# Antibody Fv variants against RsfS

The target was the bacterial ribosomal silencing factor RsfS.

Target sequence: MNSSKLSKFIAKSMDGKKAENIIIINLKKIKNSVTDYFVLATGNSNIHIESIANGIEYDVFKKFNEKPWNKEGVNNSEWVLIDFINVVAHIFNPDTRETYNLEKLWGDGDLINNNNEKK

Starting Fv, numbered sequentially along each chain: VH: EVQLVESGGGLVQPGGSLKLSCAASGFTFSSSSMNWVRQAPGKGLEWVARIYSKKWNYDTYYADSVKDRFTISRDDSKNTAYLQMNNLKTEDTAVYYCARFYYSSEEFEFYWGQGTLVTVSS VL: QTVVTQEPSLTVSPGGTVTLTCGSSTGPGPYAGIENWVQQKPGQAPRGLIGSVSNRLSGTPARFSGSLLGGKAALTLSGVQPEDEAEYYCLLPLAKSSVFGGGTKLTVL

Co-folded model of the target and the binder:
Amino acid sequence: MNSSKLSKFIAKSMDGKKAENIIIINLKKIKNSVTDYFVLATGNSNIHIESIANGIEYDVFKKFNEKPWNKEGVNNSEWVLIDFINVVAHIFNPDTRETYNLEKLWGDGDLINNNNEKK
Amino acid sequence: EVQLVESGGGLVQPGGSLKLSCAASGFTFSSSSMNWVRQAPGKGLEWVARIYSKKWNYDTYYADSVKDRFTISRDDSKNTAYLQMNNLKTEDTAVYYCARFYYSSEEFEFYWGQGTLVTVSS
Amino acid sequence: QTVVTQEPSLTVSPGGTVTLTCGSSTGPGPYAGIENWVQQKPGQAPRGLIGSVSNRLSGTPARFSGSLLGGKAALTLSGVQPEDEAEYYCLLPLAKSSVFGGGTKLTVL
């Protein structure tokens, strides 16, 4: 599976579920990185976050016949992680998005902003 | 070669002030966040403050233990970070390290200075 | 408030294998790319070892490896050398803070 294509497809799936602040972080230049991309989004409620997460799983399986290797946080819905090995989706509630702010933490050097990567 | 050199430590009475400097070289200082970390005698490491680069509007963050007393700043033209410490307390006695925790799409780098000792004592 | 928990001390024989763990009270594990390892020998400044759970930083010997173990970040030393006697800190970098664990004192006997 092309990880760049998968990351963009996941971002499109998130957008289709009305996720906010969708950002792709490219990690491919980091040697020994555990993944190629993070795809980040914000959901506004527990139900919304769950809907986004379920939509990603459904859309990726339907398009690519791929299931996630791992999922975490689904029952809590404050921060849900869906791991497709070379792409990891992160869906946050607004408070958790602000606290961890992975795009800012990883923002030394080049960062692909969601304003450049949306739609 | 990356270098971080702290200066400005010394002996100060409780309630006093000091300003620490961290002179940086060997990397693009203006694109990097900078941190201060301290270590009290016989104790572990404690993160103190972070300042982000211009890309992130020079945002600053502090540990609760120093908030409102310490101010981190930077001068990109001098490749230097600063820590203004006011209203110092005996529990602020520590070696203060300047540190670069660099996270980018290209590399991870953790560089530390040699530290400067601050002693707050009557 | 985020808490990072480490074993206070561990002992290993030269040539042995030891694993240090780092537990966090927040968020999904290493896929957030957040746990780092720092070595500090007596009388010296800290030195970075491992970033983002498993990435060896420049100058880190191959006997140091990072991984996940049971939802915790883990630092494994295989073929421990006497010079590895040090304190090892886990660092959790967050956007608005960073949190060090209490440190693990590794004794090589």

None of these binders was made or assayed; structures and outcomes alike are predictions.

## Heavy CDR2 and the light-chain loops

The first trial combined heavy Y52W with light V53T/P93L. Heavy Tyr52 had rested against target Lys104 and light Pro93 against target Leu105, while light Val53 had no consistent partner. The variant gained predicted affinity and became the best design so far. Heavy Trp52 additionally reached target Asp108, light Leu93 only grazed Leu105, and light Thr53 stayed unengaged. No single swap could be credited.

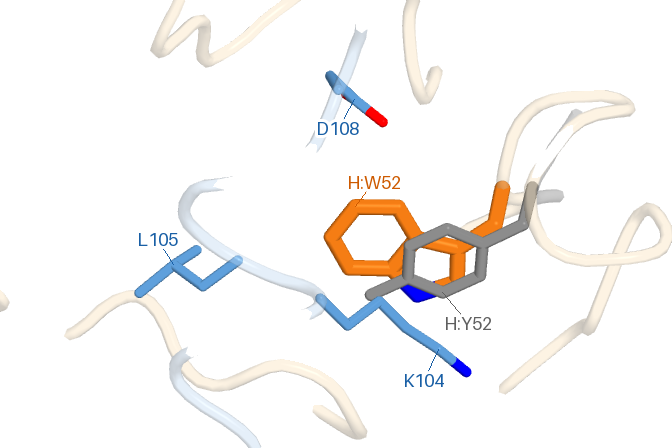
Heavy Y52W near target Lys104, Leu105 and Asp108, with the old side chain gray, the new one orange and target residues blue. Dashes in these pictures mark polar contacts in a single prediction; some don't hold up in repeat predictions, and the text doesn't count them.

Light Y31F removed the hydroxyl from a tyrosine that hydrogen-bonded to target Asn70 and Glu72 and lay against Leu81. Introducing it brought a decline in predicted binding. The complex could not be modelled reliably, but the hydroxyl's bonds probably helped anchor this loop.

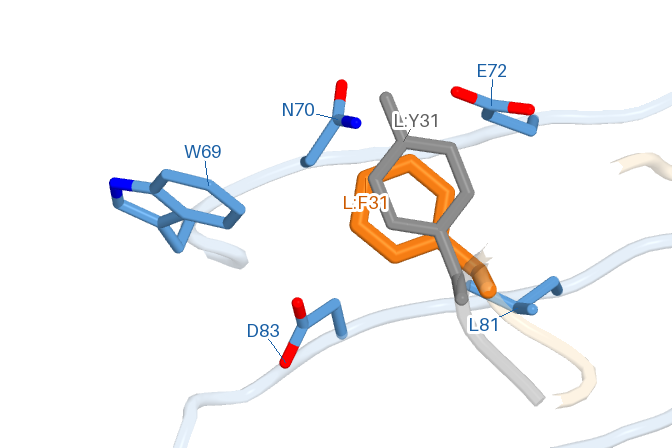
Light Y31F near target Asn70, Glu72 and Leu81.

## Heavy-chain residues near target Asp108

Heavy Y102W enlarged a ring that contacted target Asp108. Under this swap, computed affinity hardly moved, and tyrosine was kept. The tryptophan met target Trp106 while heavy Tyr103 lost that contact, suggesting an even trade.

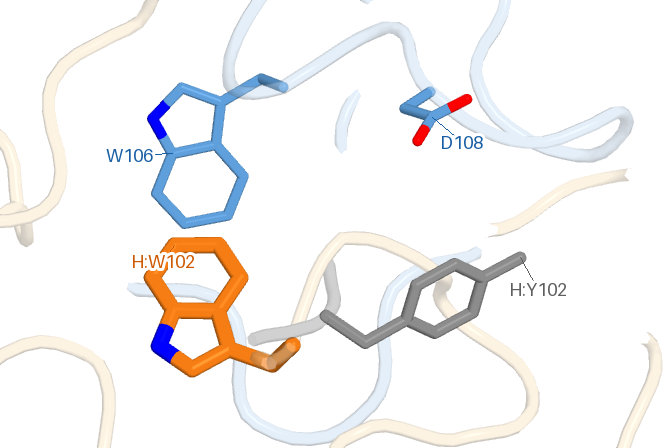
Heavy Y102W near target Trp106 and Asp108.

Heavy W52Y restored tyrosine where tryptophan touched target Lys104 and Asp108. The variant was roughly level in predicted affinity with the best design so far, which kept Trp52. Tyrosine contacted only Lys104, so the larger ring was apparently not essential to the first trial's gain.

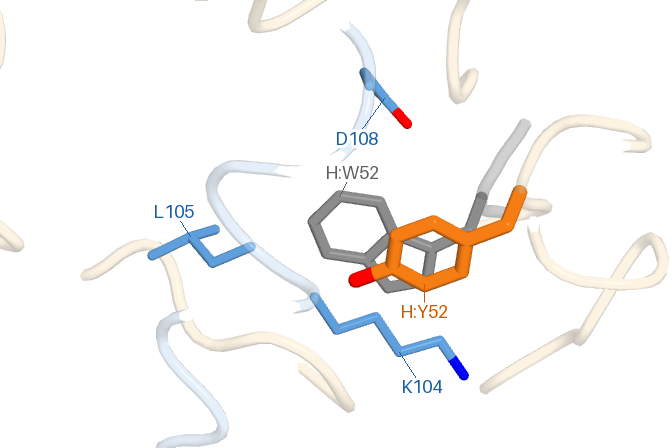
Heavy W52Y near target Lys104, Leu105 and Asp108.

## Light CDR1 and the heavy-chain loops

Light T26E/P28T/Y31V changed the threonine beside target Tyr100, the proline against target Glu72, Trp79 and Leu81, and the tyrosine bonded to target Asn70 and Glu72. The result was a decline in predicted binding. No trustworthy arrangement emerged; losing the tyrosine's hydroxyl may have sufficed, as it had with Y31F.

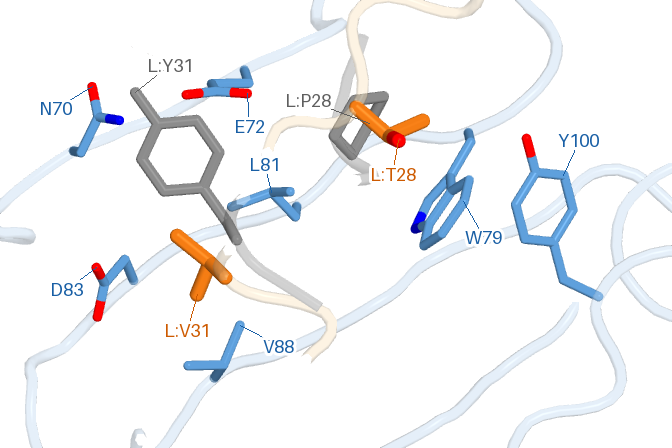
Light P28T/Y31V near target Asn70, Glu72, Trp79 and Leu81.

Heavy Y102R replaced the ring against target Asp108 with a positive side chain. Modelled affinity moved upward, and the swap was carried forward. Arginine only brushed target Asp108 and Gly109, while heavy Phe108 gained contact with target Ile30 and Trp106, and light Leu93 with target Leu105. Since tryptophan had made little difference, this acidic stretch probably favored charge over aromatic bulk.

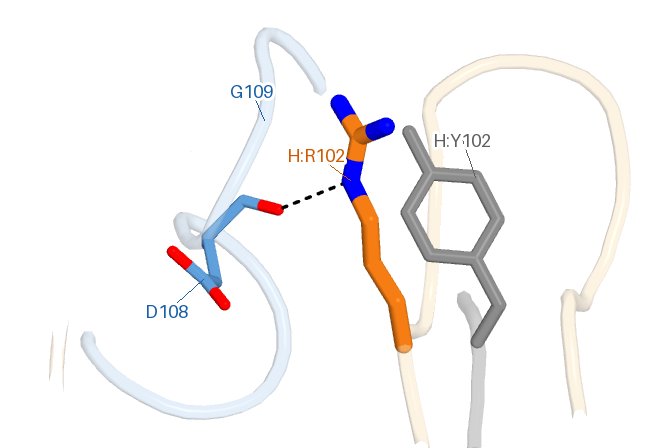
Heavy Y102R near target Asp108 and Gly109.

Light T26R put a long, charged residue where threonine touched target Tyr100. This variant lost predicted affinity. Arginine formed a salt bridge with target Glu78 instead, which apparently did not make up for leaving the tyrosine.

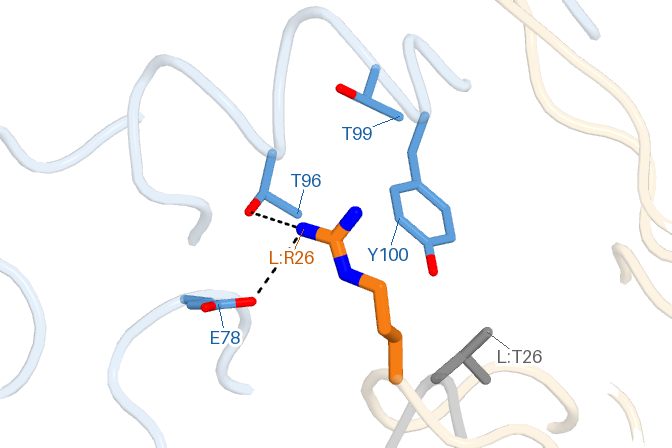
Light T26R near target Glu78, Thr99 and Tyr100.

Light G33A added a methyl group to a glycine that skimmed target Trp106. Introducing it weakened computed binding. Alanine made only marginal contact with target Val34, Phe38 and Trp106, while light Thr26 lost target Tyr100 and light Pro28 lost target Glu72. Even a small side chain may have distorted the loop.

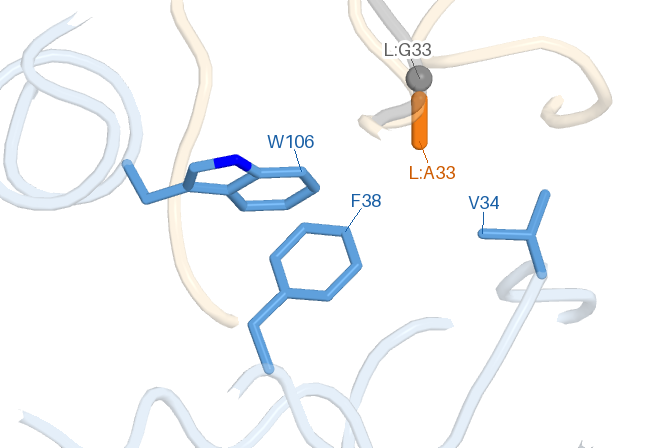
Light G33A near target Val34, Phe38 and Trp106.

The next trial joined heavy S31K to light P28R/G33Y. The serine had grazed target Asp108 and Gly109, the proline had lain against target Glu72, Trp79 and Leu81, and the glycine had skimmed target Trp106. Predicted affinity moved sharply downward. Heavy Lys31 remained peripheral, light Arg28 traded the proline's contacts for a salt bridge with target Glu78, and light Tyr33 reached target Val34, Phe38, Asp83 and Val88. Light Tyr31 lost its bond to target Glu72, again suggesting a displaced loop.

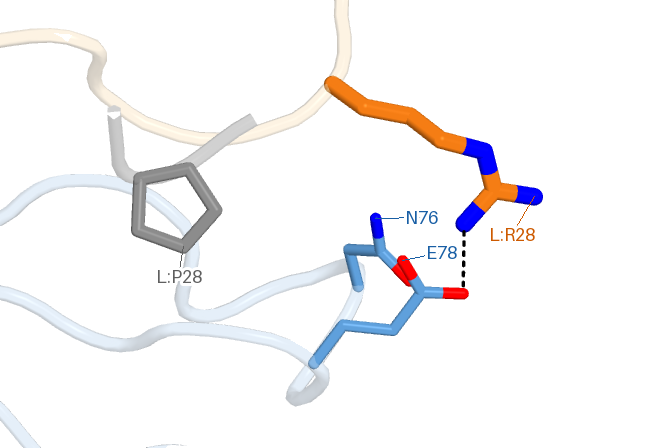
Light P28R near target Asn76 and Glu78, with the old binder laid onto the new pose.

## Heavy CDR2 and CDR3

Heavy D59Q/S105Y/F108N altered an aspartate salt-bridged to target Lys104, a serine loosely beside target Lys29 and Ile30, and a phenylalanine against target Ile30 and Trp106. The variant showed a large loss of predicted affinity. Heavy Tyr105 contacted target Ile30 and the Asn26 backbone, but heavy Gln59 made only a hydrogen bond to Lys104, and heavy Asn108 scarcely reached Ile30. Losing a charge pair and a hydrophobic contact probably outweighed the additions.

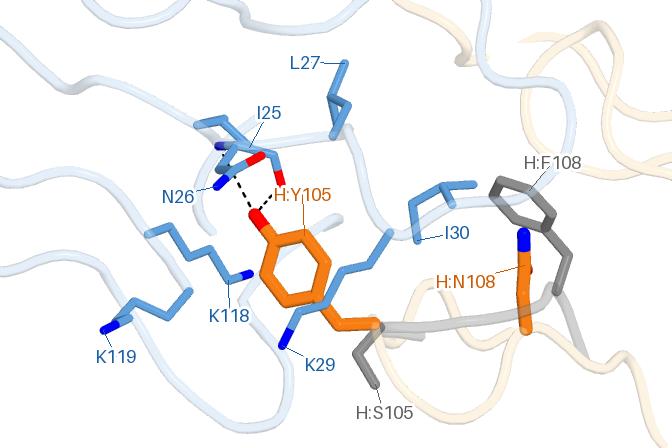
Heavy S105Y/F108N near target Asn26, Lys29 and Ile30.

Heavy W56E placed an acid where tryptophan lay along target Lys104. What followed was a decline in expected binding. Glutamate kept the contact and added a salt bridge, so the broad ring seemed to suit this lysine better than another negative charge.

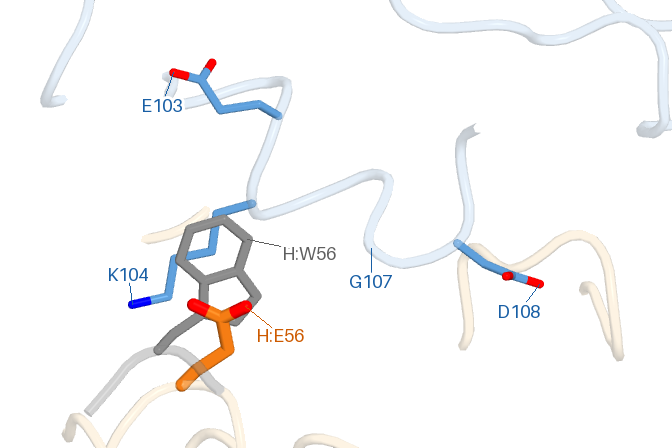
Heavy W56E near target Glu103, Lys104 and Asp108.

Heavy D59S removed the carboxylate paired with target Lys104. Under this swap, modelled affinity fell. Serine hydrogen-bonded to the lysine, as glutamine had, and no other contact changed, pointing to the value of the charge itself.

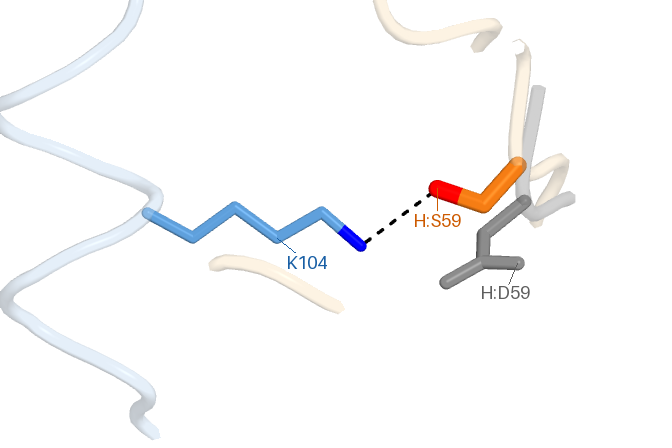
Heavy D59S near target Lys104.

## Light-chain loops around target Tyr100

Light K96S shortened a lysine touching target Glu98 and Thr99. Predicted affinity was about equal, and lysine was retained. Serine contacted Thr99 and hydrogen-bonded to its backbone, plausibly offsetting the lost Glu98 contact.

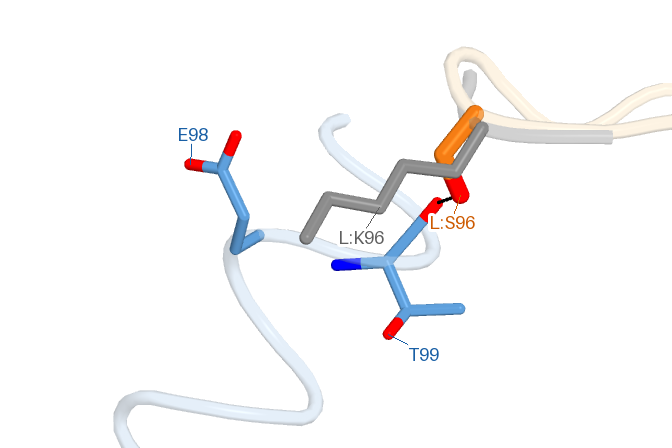
Light K96S near target Glu98 and Thr99.

Light I34K put a charge where isoleucine rested on target Tyr100. Introducing it produced a steep decline in computed binding. The binder could not be placed with confidence; a likely cause was the cost of burying lysine among hydrophobic residues.

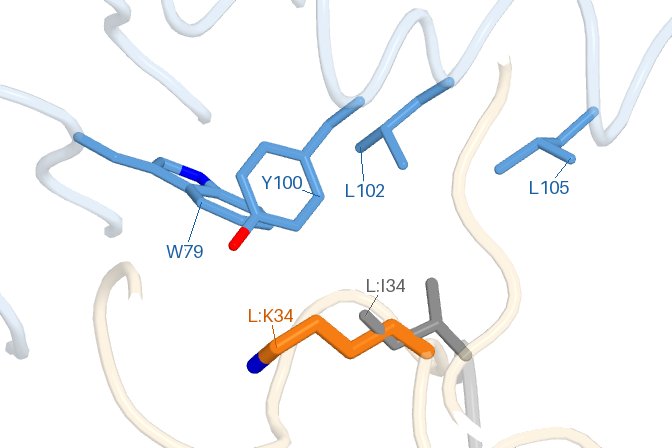
Light I34K near target Trp79, Tyr100, Leu102 and Leu105.

Light S98G removed a side chain with no persistent target contact. Predicted affinity rose, making this the best design so far. Glycine also stayed clear of the target, but heavy Arg50 gained a salt bridge with target Asp108, heavy Arg102 settled against that aspartate, and heavy Tyr61 bonded to target Lys104. Light Ala95 and Lys96 gave up contacts with target Asn101 and Glu98, respectively. Local contacts did not explain the gain, which may have been indirect.

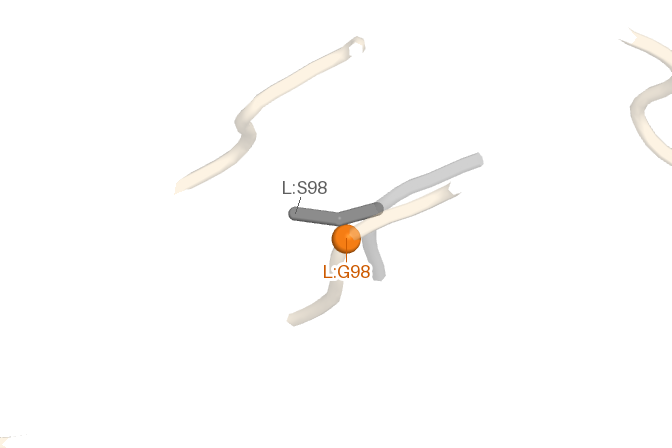
Light S98G, with no target residue close enough to draw.

## Heavy CDR3 beside target Ile30 and Trp106

Heavy F108I exchanged the ring against target Ile30 and Trp106 for a branched aliphatic side chain. The variant gained predicted affinity and was kept. Isoleucine preserved both contacts, while light Ser52 reached target Trp106 and light Thr53 reached target Val34. A smaller but still hydrophobic residue may have let light CDR2 approach more closely.

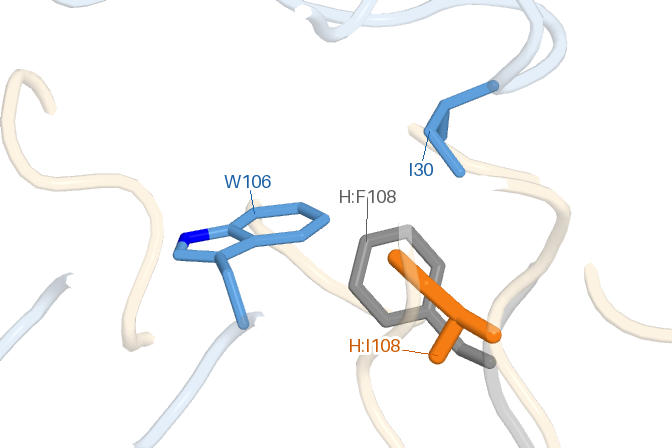
Heavy F108I near target Ile30 and Trp106.

## The whole interface

The best design overall carried heavy Y52W/Y102R/F108I and light V53T/P93L/S98G. Its predicted binding was far better than the starting design's, and its interface was modelled with confidence.

Final Fv: VH: EVQLVESGGGLVQPGGSLKLSCAASGFTFSSSSMNWVRQAPGKGLEWVARIWSKKWNYDTYYADSVKDRFTISRDDSKNTAYLQMNNLKTEDTAVYYCARFRYSSEEIEFYWGQGTLVTVSS VL: QTVVTQEPSLTVSPGGTVTLTCGSSTGPGPYAGIENWVQQKPGQAPRGLIGSTSNRLSGTPARFSGSLLGGKAALTLSGVQPEDEAEYYCLLLLAKSGVFGGGTKLTVL

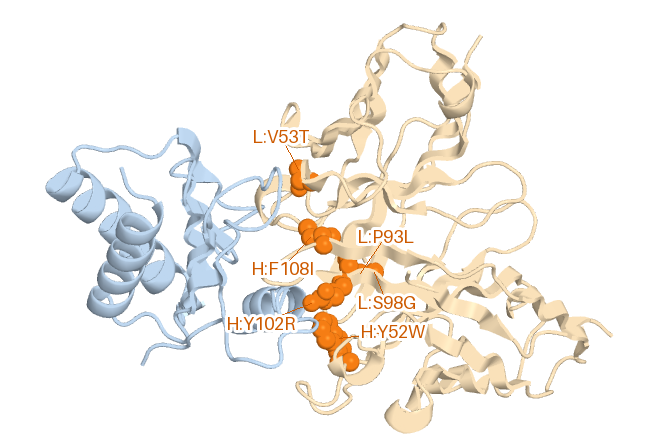
The final complex, with the target pale blue, the binder pale orange and side chains that differ from the start as orange spheres.

The predictions favored a heavy chain matched to the target segment from Lys104 to Asp110. Target Lys104 was best served by an acid at heavy 59 and aromatic rings at heavy 56 and 52, the latter accepting tyrosine or tryptophan. Target Asp108 was engaged by arginines at heavy 50 and 102, and the target's Ile30 and Trp106 patch suited a compact hydrophobic residue at heavy 108.

On the light chain, the predictions favored threonine at 26, proline at 28 against target Trp79 and Leu81, a hydrogen-bonding tyrosine at 31, and a hydrophobic residue at 34 against target Tyr100. Glycine was preferred at light 33 and 98, while light 96 tolerated lysine or serine. The swaps to avoid were those adding a side chain at light 33, placing lysine at light 34, neutralizing heavy 59, or trading a close nonpolar contact for a new salt bridge.